Q: The target is a DUF1990 domain-containing protein from Actinomycetes.

Target sequence: MSPDLAALTAVPFTYPEVGATRDGDLPAGVHVVRRRAVVGQGDDAFDRAVAAVFDWAPQRHAGLRVRASGPASEEGAVVLMTAGFPPVGLRIPCRVVWSLTTGPRRGYAYGTLPGHPESGEESFLVSRDGADVVFEMVAFSRLATRAARLGGPVSRVLQSIALTRYTGAVRRAARG

Starting binder sequence: MKKKEKKKKKKELEEELAALNKAIEGLKQFLASSSVKNPREKREIEAAIKTLEERAEKVRKKLAKQ

A: All the structures and binding effects discussed here are predicted by computation, and none is measured.

Q: The binder's Ala23, in its first helix, just grazes the target's Val154. Does alanine 23 to lysine improve predicted binding, or is it a liability?

A: It's predicted to be a severe liability. The mutant has no reliable bound structure, so its contacts can't be read. A long, charged side chain probably fits poorly against this close, nonpolar surface.

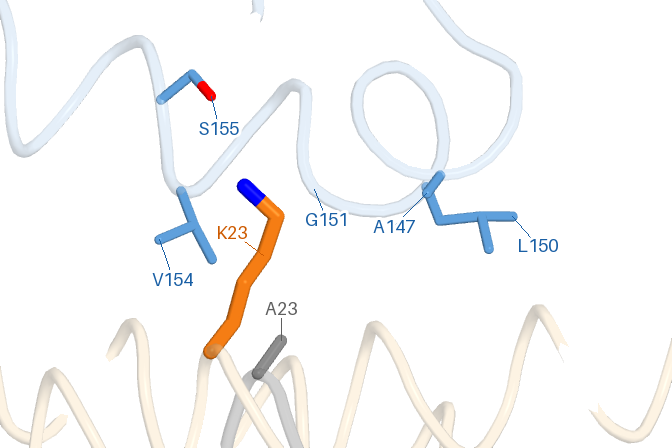
Alanine 23 to lysine near the target's Leu150, Gly151 and Val154, with the old side chain gray, the new one orange and target residues blue. Dashes in these pictures mark polar contacts in a single prediction; only those that persist from model to model count as bonds in the text.

Q: Ala48, in the binder's second helix, rests against the target's Val157. With alanine 48 to isoleucine, would predicted binding get stronger?

A: No, it would weaken sharply, and again the complex can't be modelled with confidence. Isoleucine matches valine's hydrophobic character, but there may be room here only for something small.

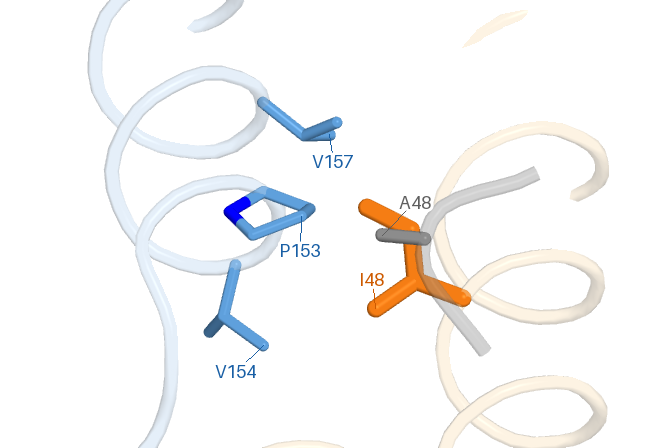
Alanine 48 to isoleucine, with the target's Pro153, Val154 and Val157.

Q: Lys37, in the loop between the binder's helices, makes no lasting contact with the target. How does lysine 37 to arginine compare with the starting design?

A: It's predicted to outperform it, and becomes the working design. Arg37 hydrogen-bonds to the backbone of the target's His61 and lies against the target's Arg165. The binder's Ala48 also picks up the target's Pro153, while its Ser35 loses one hydrogen bond to Arg165. Arginine's broad, flat tip donates hydrogen bonds well and can stack on another arginine, which may outweigh the repulsion between them.

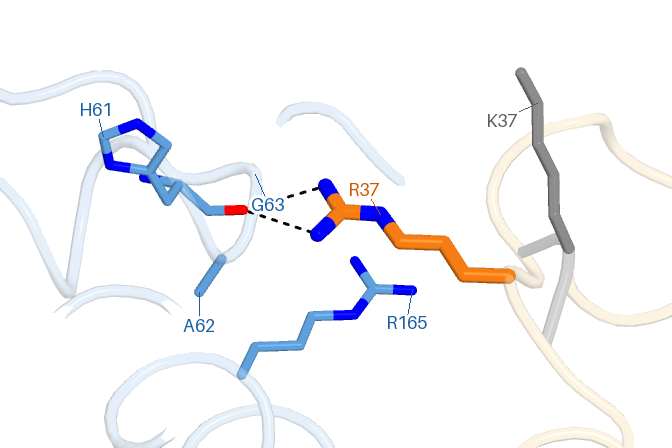
Lysine 37 to arginine, with the target's His61, Ala62, Gly63 and Arg165.

Q: Back to the binder's Ala23 and its light contact with the target's Val154. True or false: alanine 23 to phenylalanine strengthens predicted binding.

A: False; predicted binding gets weaker. The ring meets the target's Gly151, and the binder's Leu52 reaches the target's Val154, but the binder's Arg37 loses its contacts. The extra bulk may shift the whole binder, at the loop's expense. Ala23 stays.

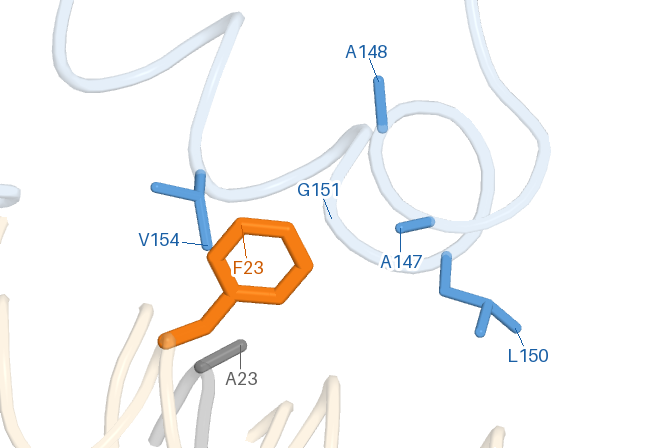
Alanine 23 to phenylalanine, with the target's Ala147, Leu150, Gly151 and Val154.

Q: Lys61, late in the binder's second helix, has no regular partner on the target. Is lysine 61 to glutamate expected to help or hurt?

A: Neither; it's predicted to be neutral, so it isn't kept. Glu61 finds no partner either, and the binder's Ala48 slips off the target's Pro153 at no apparent cost. This position is probably too remote for its charge to matter.

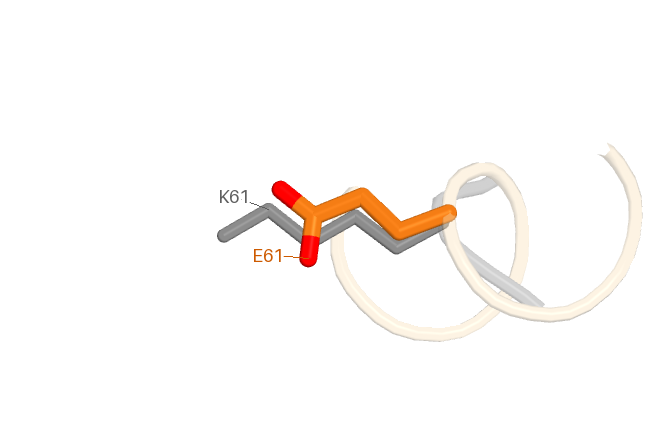
Lysine 61 to glutamate, with no target residue near enough to draw.

Q: Glu16, in the binder's first helix, leans on the target's Leu150. If the binder carried glutamate 16 to aspartate, would predicted binding get stronger?

A: Yes, it would, and this mutant becomes the working design. Asp16 keeps the Leu150 contact and forms a salt bridge with the target's Arg146. The binder's Leu20 and Leu27 also settle against the target's Leu150 and Val157, respectively. The shorter side chain may place the same charge more favorably and let the helix sit more snugly.

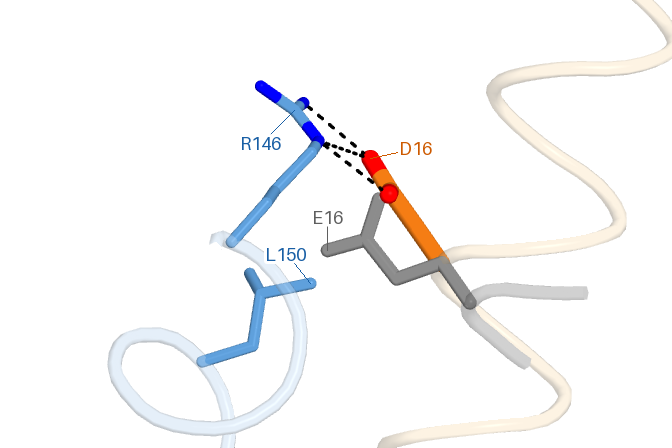
Glutamate 16 to aspartate, with the target's Arg146 and Leu150.

Q: The binder's Ala23 now brushes the target's Gly151 and Val154. How does alanine 23 to glycine compare with the working design?

A: It probably matches it in predicted binding, and alanine stays. Gly23 retains only a faint contact with Val154. Since removing the methyl group costs little, while lysine and phenylalanine both hurt, smallness seems to be what matters here.

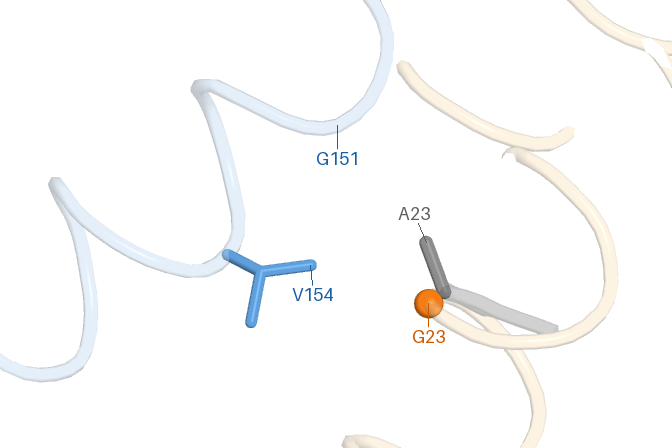
Alanine 23 to glycine, with the target's Gly151 and Val154.

Q: Arg55, in the binder's second helix, hydrogen-bonds to the backbone of the target's Leu150 and lies against its Pro153. True or false: arginine 55 to glutamate strengthens predicted binding.

A: False; predicted binding is essentially unchanged, and Arg55 remains. Glu55 loses both interactions, so the contacts don't explain the result. An interaction visible in a model may contribute little.

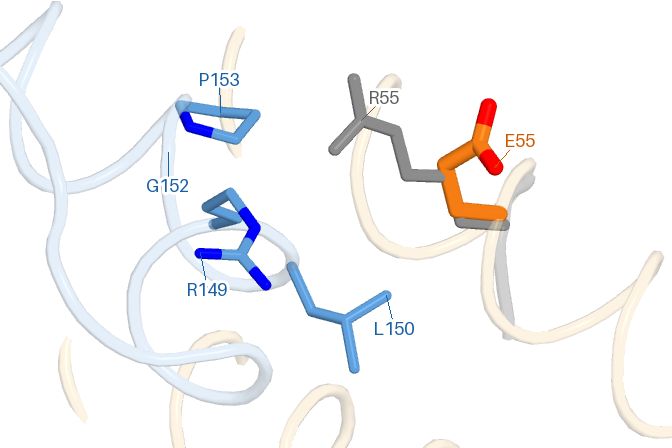
Arginine 55 to glutamate, with the target's Arg149, Leu150, Gly152 and Pro153.

Q: The binder's loop residue Ser35 hydrogen-bonds through its backbone to the target's Arg165. Is serine 35 to methionine a predicted gain or a liability?

A: Neither; it comes out neutral and isn't carried forward. Met35 keeps the backbone bond and reaches the target's Gly84 and Phe85, while the binder's Gln29 loses the target's Pro86. The gain and loss may offset each other.

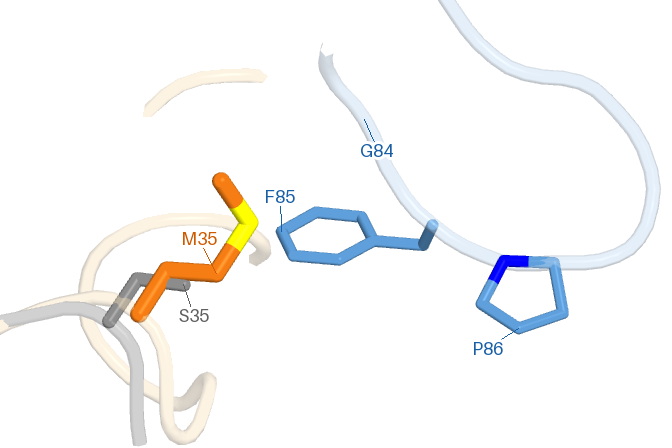
Serine 35 to methionine, with the target's Gly84, Phe85 and Pro86.

Q: In the binder's first helix, Glu12 forms a salt bridge with the target's Arg146, Gly26 has no consistent contact, and Gln29 touches the target's Pro86. With glutamate 12 to methionine, glycine 26 to phenylalanine and glutamine 29 to arginine together, would predicted binding get stronger?

A: Yes, it would, and all three enter the working design. Met12 lies along Arg146 without the salt bridge, and Phe26 nestles among the target's Pro86, Pro87, Val154 and Leu158. Arg29 has no lasting contact, and the binder's Arg55 comes near the like-charged Arg156 of the target. Filling a hydrophobic hollow with a ring is a plausible reason for the gain, but no mutant separates the three substitutions.

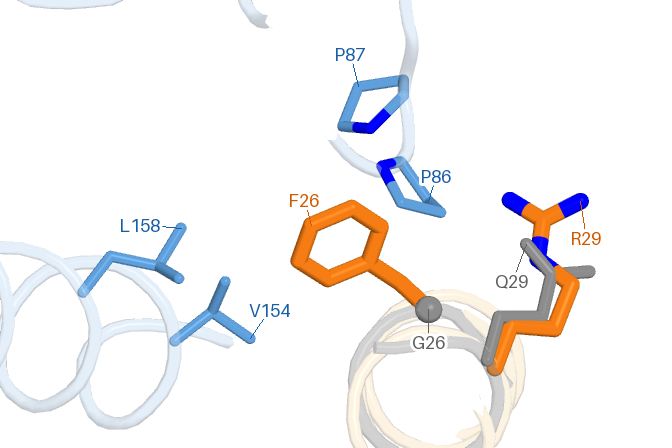
Glycine 26 to phenylalanine and glutamine 29 to arginine, with the target's Pro86, Pro87, Val154 and Leu158.

Q: In this design, the binder's Ser35 touches the target's Phe85 as well as making its backbone bond to the target's Arg165. How does serine 35 to methionine compare now?

A: It's predicted to match the working design, so serine stays. Met35 makes the same contacts. The hydrogen bond comes from the backbone, which may be why either side chain serves.

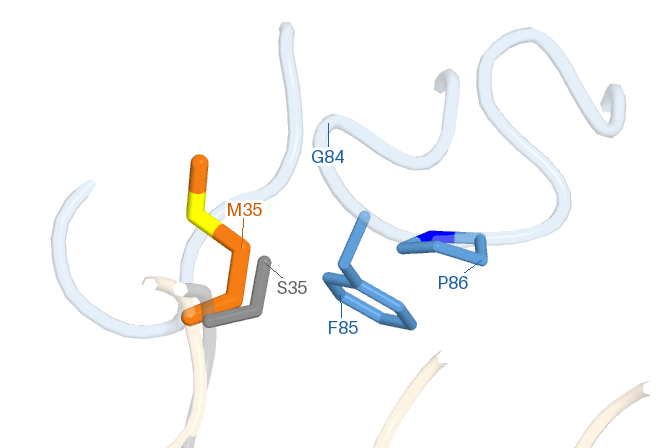
Serine 35 to methionine in the updated binder, with the target's Gly84, Phe85 and Pro86.

Q: Along the binder's first helix, Leu20 contacts the target's Leu150, Leu27 its Val154 and Val157, and Phe30 its Phe85 and Leu158. True or false: combining leucine 20 to glycine, leucine 27 to aspartate and phenylalanine 30 to tyrosine strengthens predicted binding.

A: False; predicted binding gets much weaker, and no dependable bound arrangement emerges. Glycine removes a hydrophobic side chain and can loosen a helix, aspartate puts a charge against two valines, and tyrosine adds a hydroxyl in nonpolar surroundings. Any of these could contribute, and the blame can't be assigned to one. None is kept.

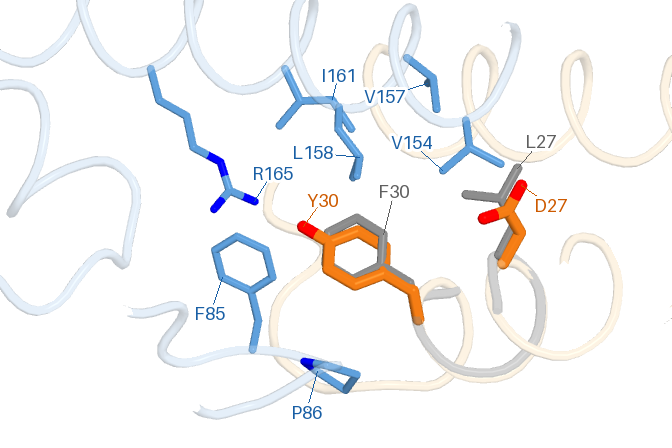
Leucine 27 to aspartate and phenylalanine 30 to tyrosine, overlaid on the earlier design's pose, with target residues including Phe85, Val154, Val157 and Leu158.

Q: Lys2, at the binder's flexible-looking N-terminal end, doesn't engage the target. Does lysine 2 to serine improve predicted binding, or is it a liability?

A: Neither; it's neutral in the prediction and is left out. Ser2 doesn't engage the target either, which likely explains the result. The binder's Arg55 moves away from the target's Arg156 without evident benefit.

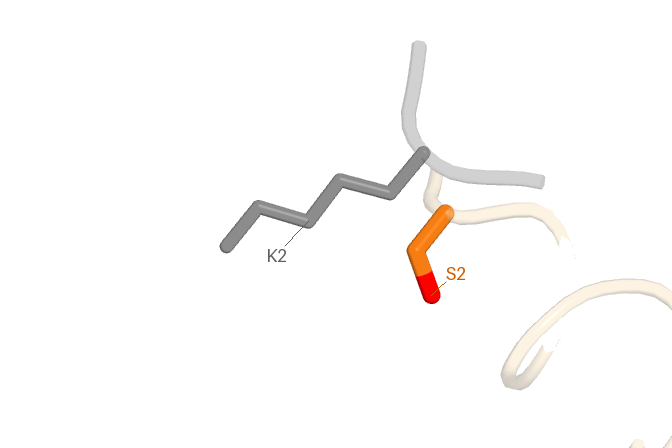
Lysine 2 to serine, with no target residue within drawing range.

Q: Ala19, in the binder's first helix, sits against the target's Ala147. Would alanine 19 to threonine make predicted binding stronger?

A: No, it would stay about the same, so Ala19 remains. Thr19 keeps Ala147 and also touches the target's Leu150. There seems to be room for a slightly larger residue, but little reward.

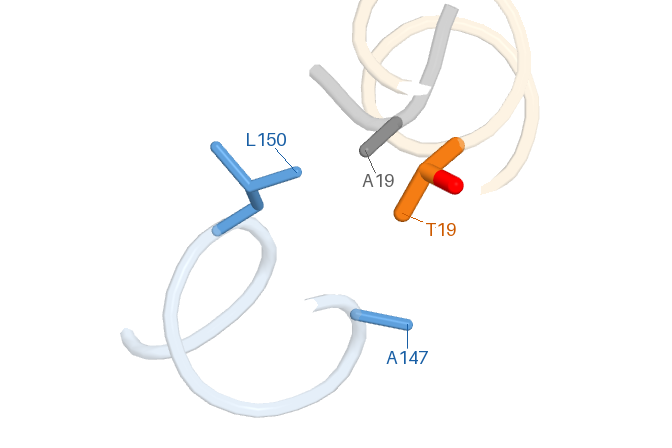
Alanine 19 to threonine, with the target's Ala147 and Leu150.

Q: The binder's Ala48 lies against the target's Pro153 and Val157. How does alanine 48 to leucine compare with the working design?

A: It's predicted to underperform it by a wide margin. Leu48 keeps both contacts and adds the target's Val154. However, the binder's Phe26 leaves Val154 and Leu158 for the target's Ala83, and the binder's Leu27 loses Val157. Together with the isoleucine result, this suggests that bulk at position 48 pries the hydrophobic surfaces apart.

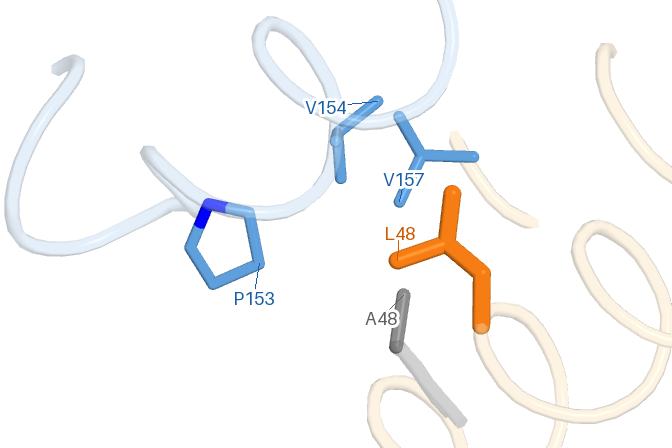
Alanine 48 to leucine, with the target's Pro153, Val154 and Val157.

Q: Which design is best overall?

A: The working design, which carries lysine 37 to arginine, glutamate 16 to aspartate, glutamate 12 to methionine, glycine 26 to phenylalanine and glutamine 29 to arginine. It is predicted to bind far better than the starting design, and its interface is modelled with confidence.

Final binder sequence: MKKKEKKKKKKMLEEDLAALNKAIEFLKRFLASSSVRNPREKREIEAAIKTLEERAEKVRKKLAKQ

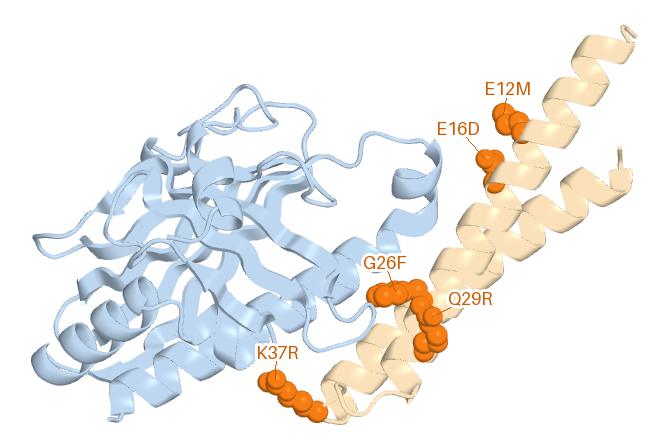
The whole final complex, with the target pale blue, the binder pale orange and the side chains that differ from the start as orange spheres.

Q: What does this target want from a binder?

A: The predictions favor hydrophobic cover over the target's Leu150, Val154, Val157 and Leu158 and its loop from Phe85 to Pro87. The binder's Leu20, Phe26, Leu27 and Phe30 provide it, though these positions were changed only in groups. On the binder's second helix, Ile45 covers the target's Ile161, and Thr51 and Leu52 meet its Pro153, all untested by substitution.

Around that core, the predictions favor a short acidic residue at binder position 16 for the target's Arg146, and arginine at 37 for the backbone of the target's His61. The binder's Glu41 and the backbone of its Ser35 also engage the target's Arg165. Binder positions 2, 19, 35, 55 and 61 tolerate the substitutions tried, without predicted gain.

They favor small side chains where the binder's helices approach the target closely: alanine or glycine at 23, and alanine at 48. The things to avoid are bulk at either position, even hydrophobic bulk, and probably stripping or charging the nonpolar face of the binder's first helix.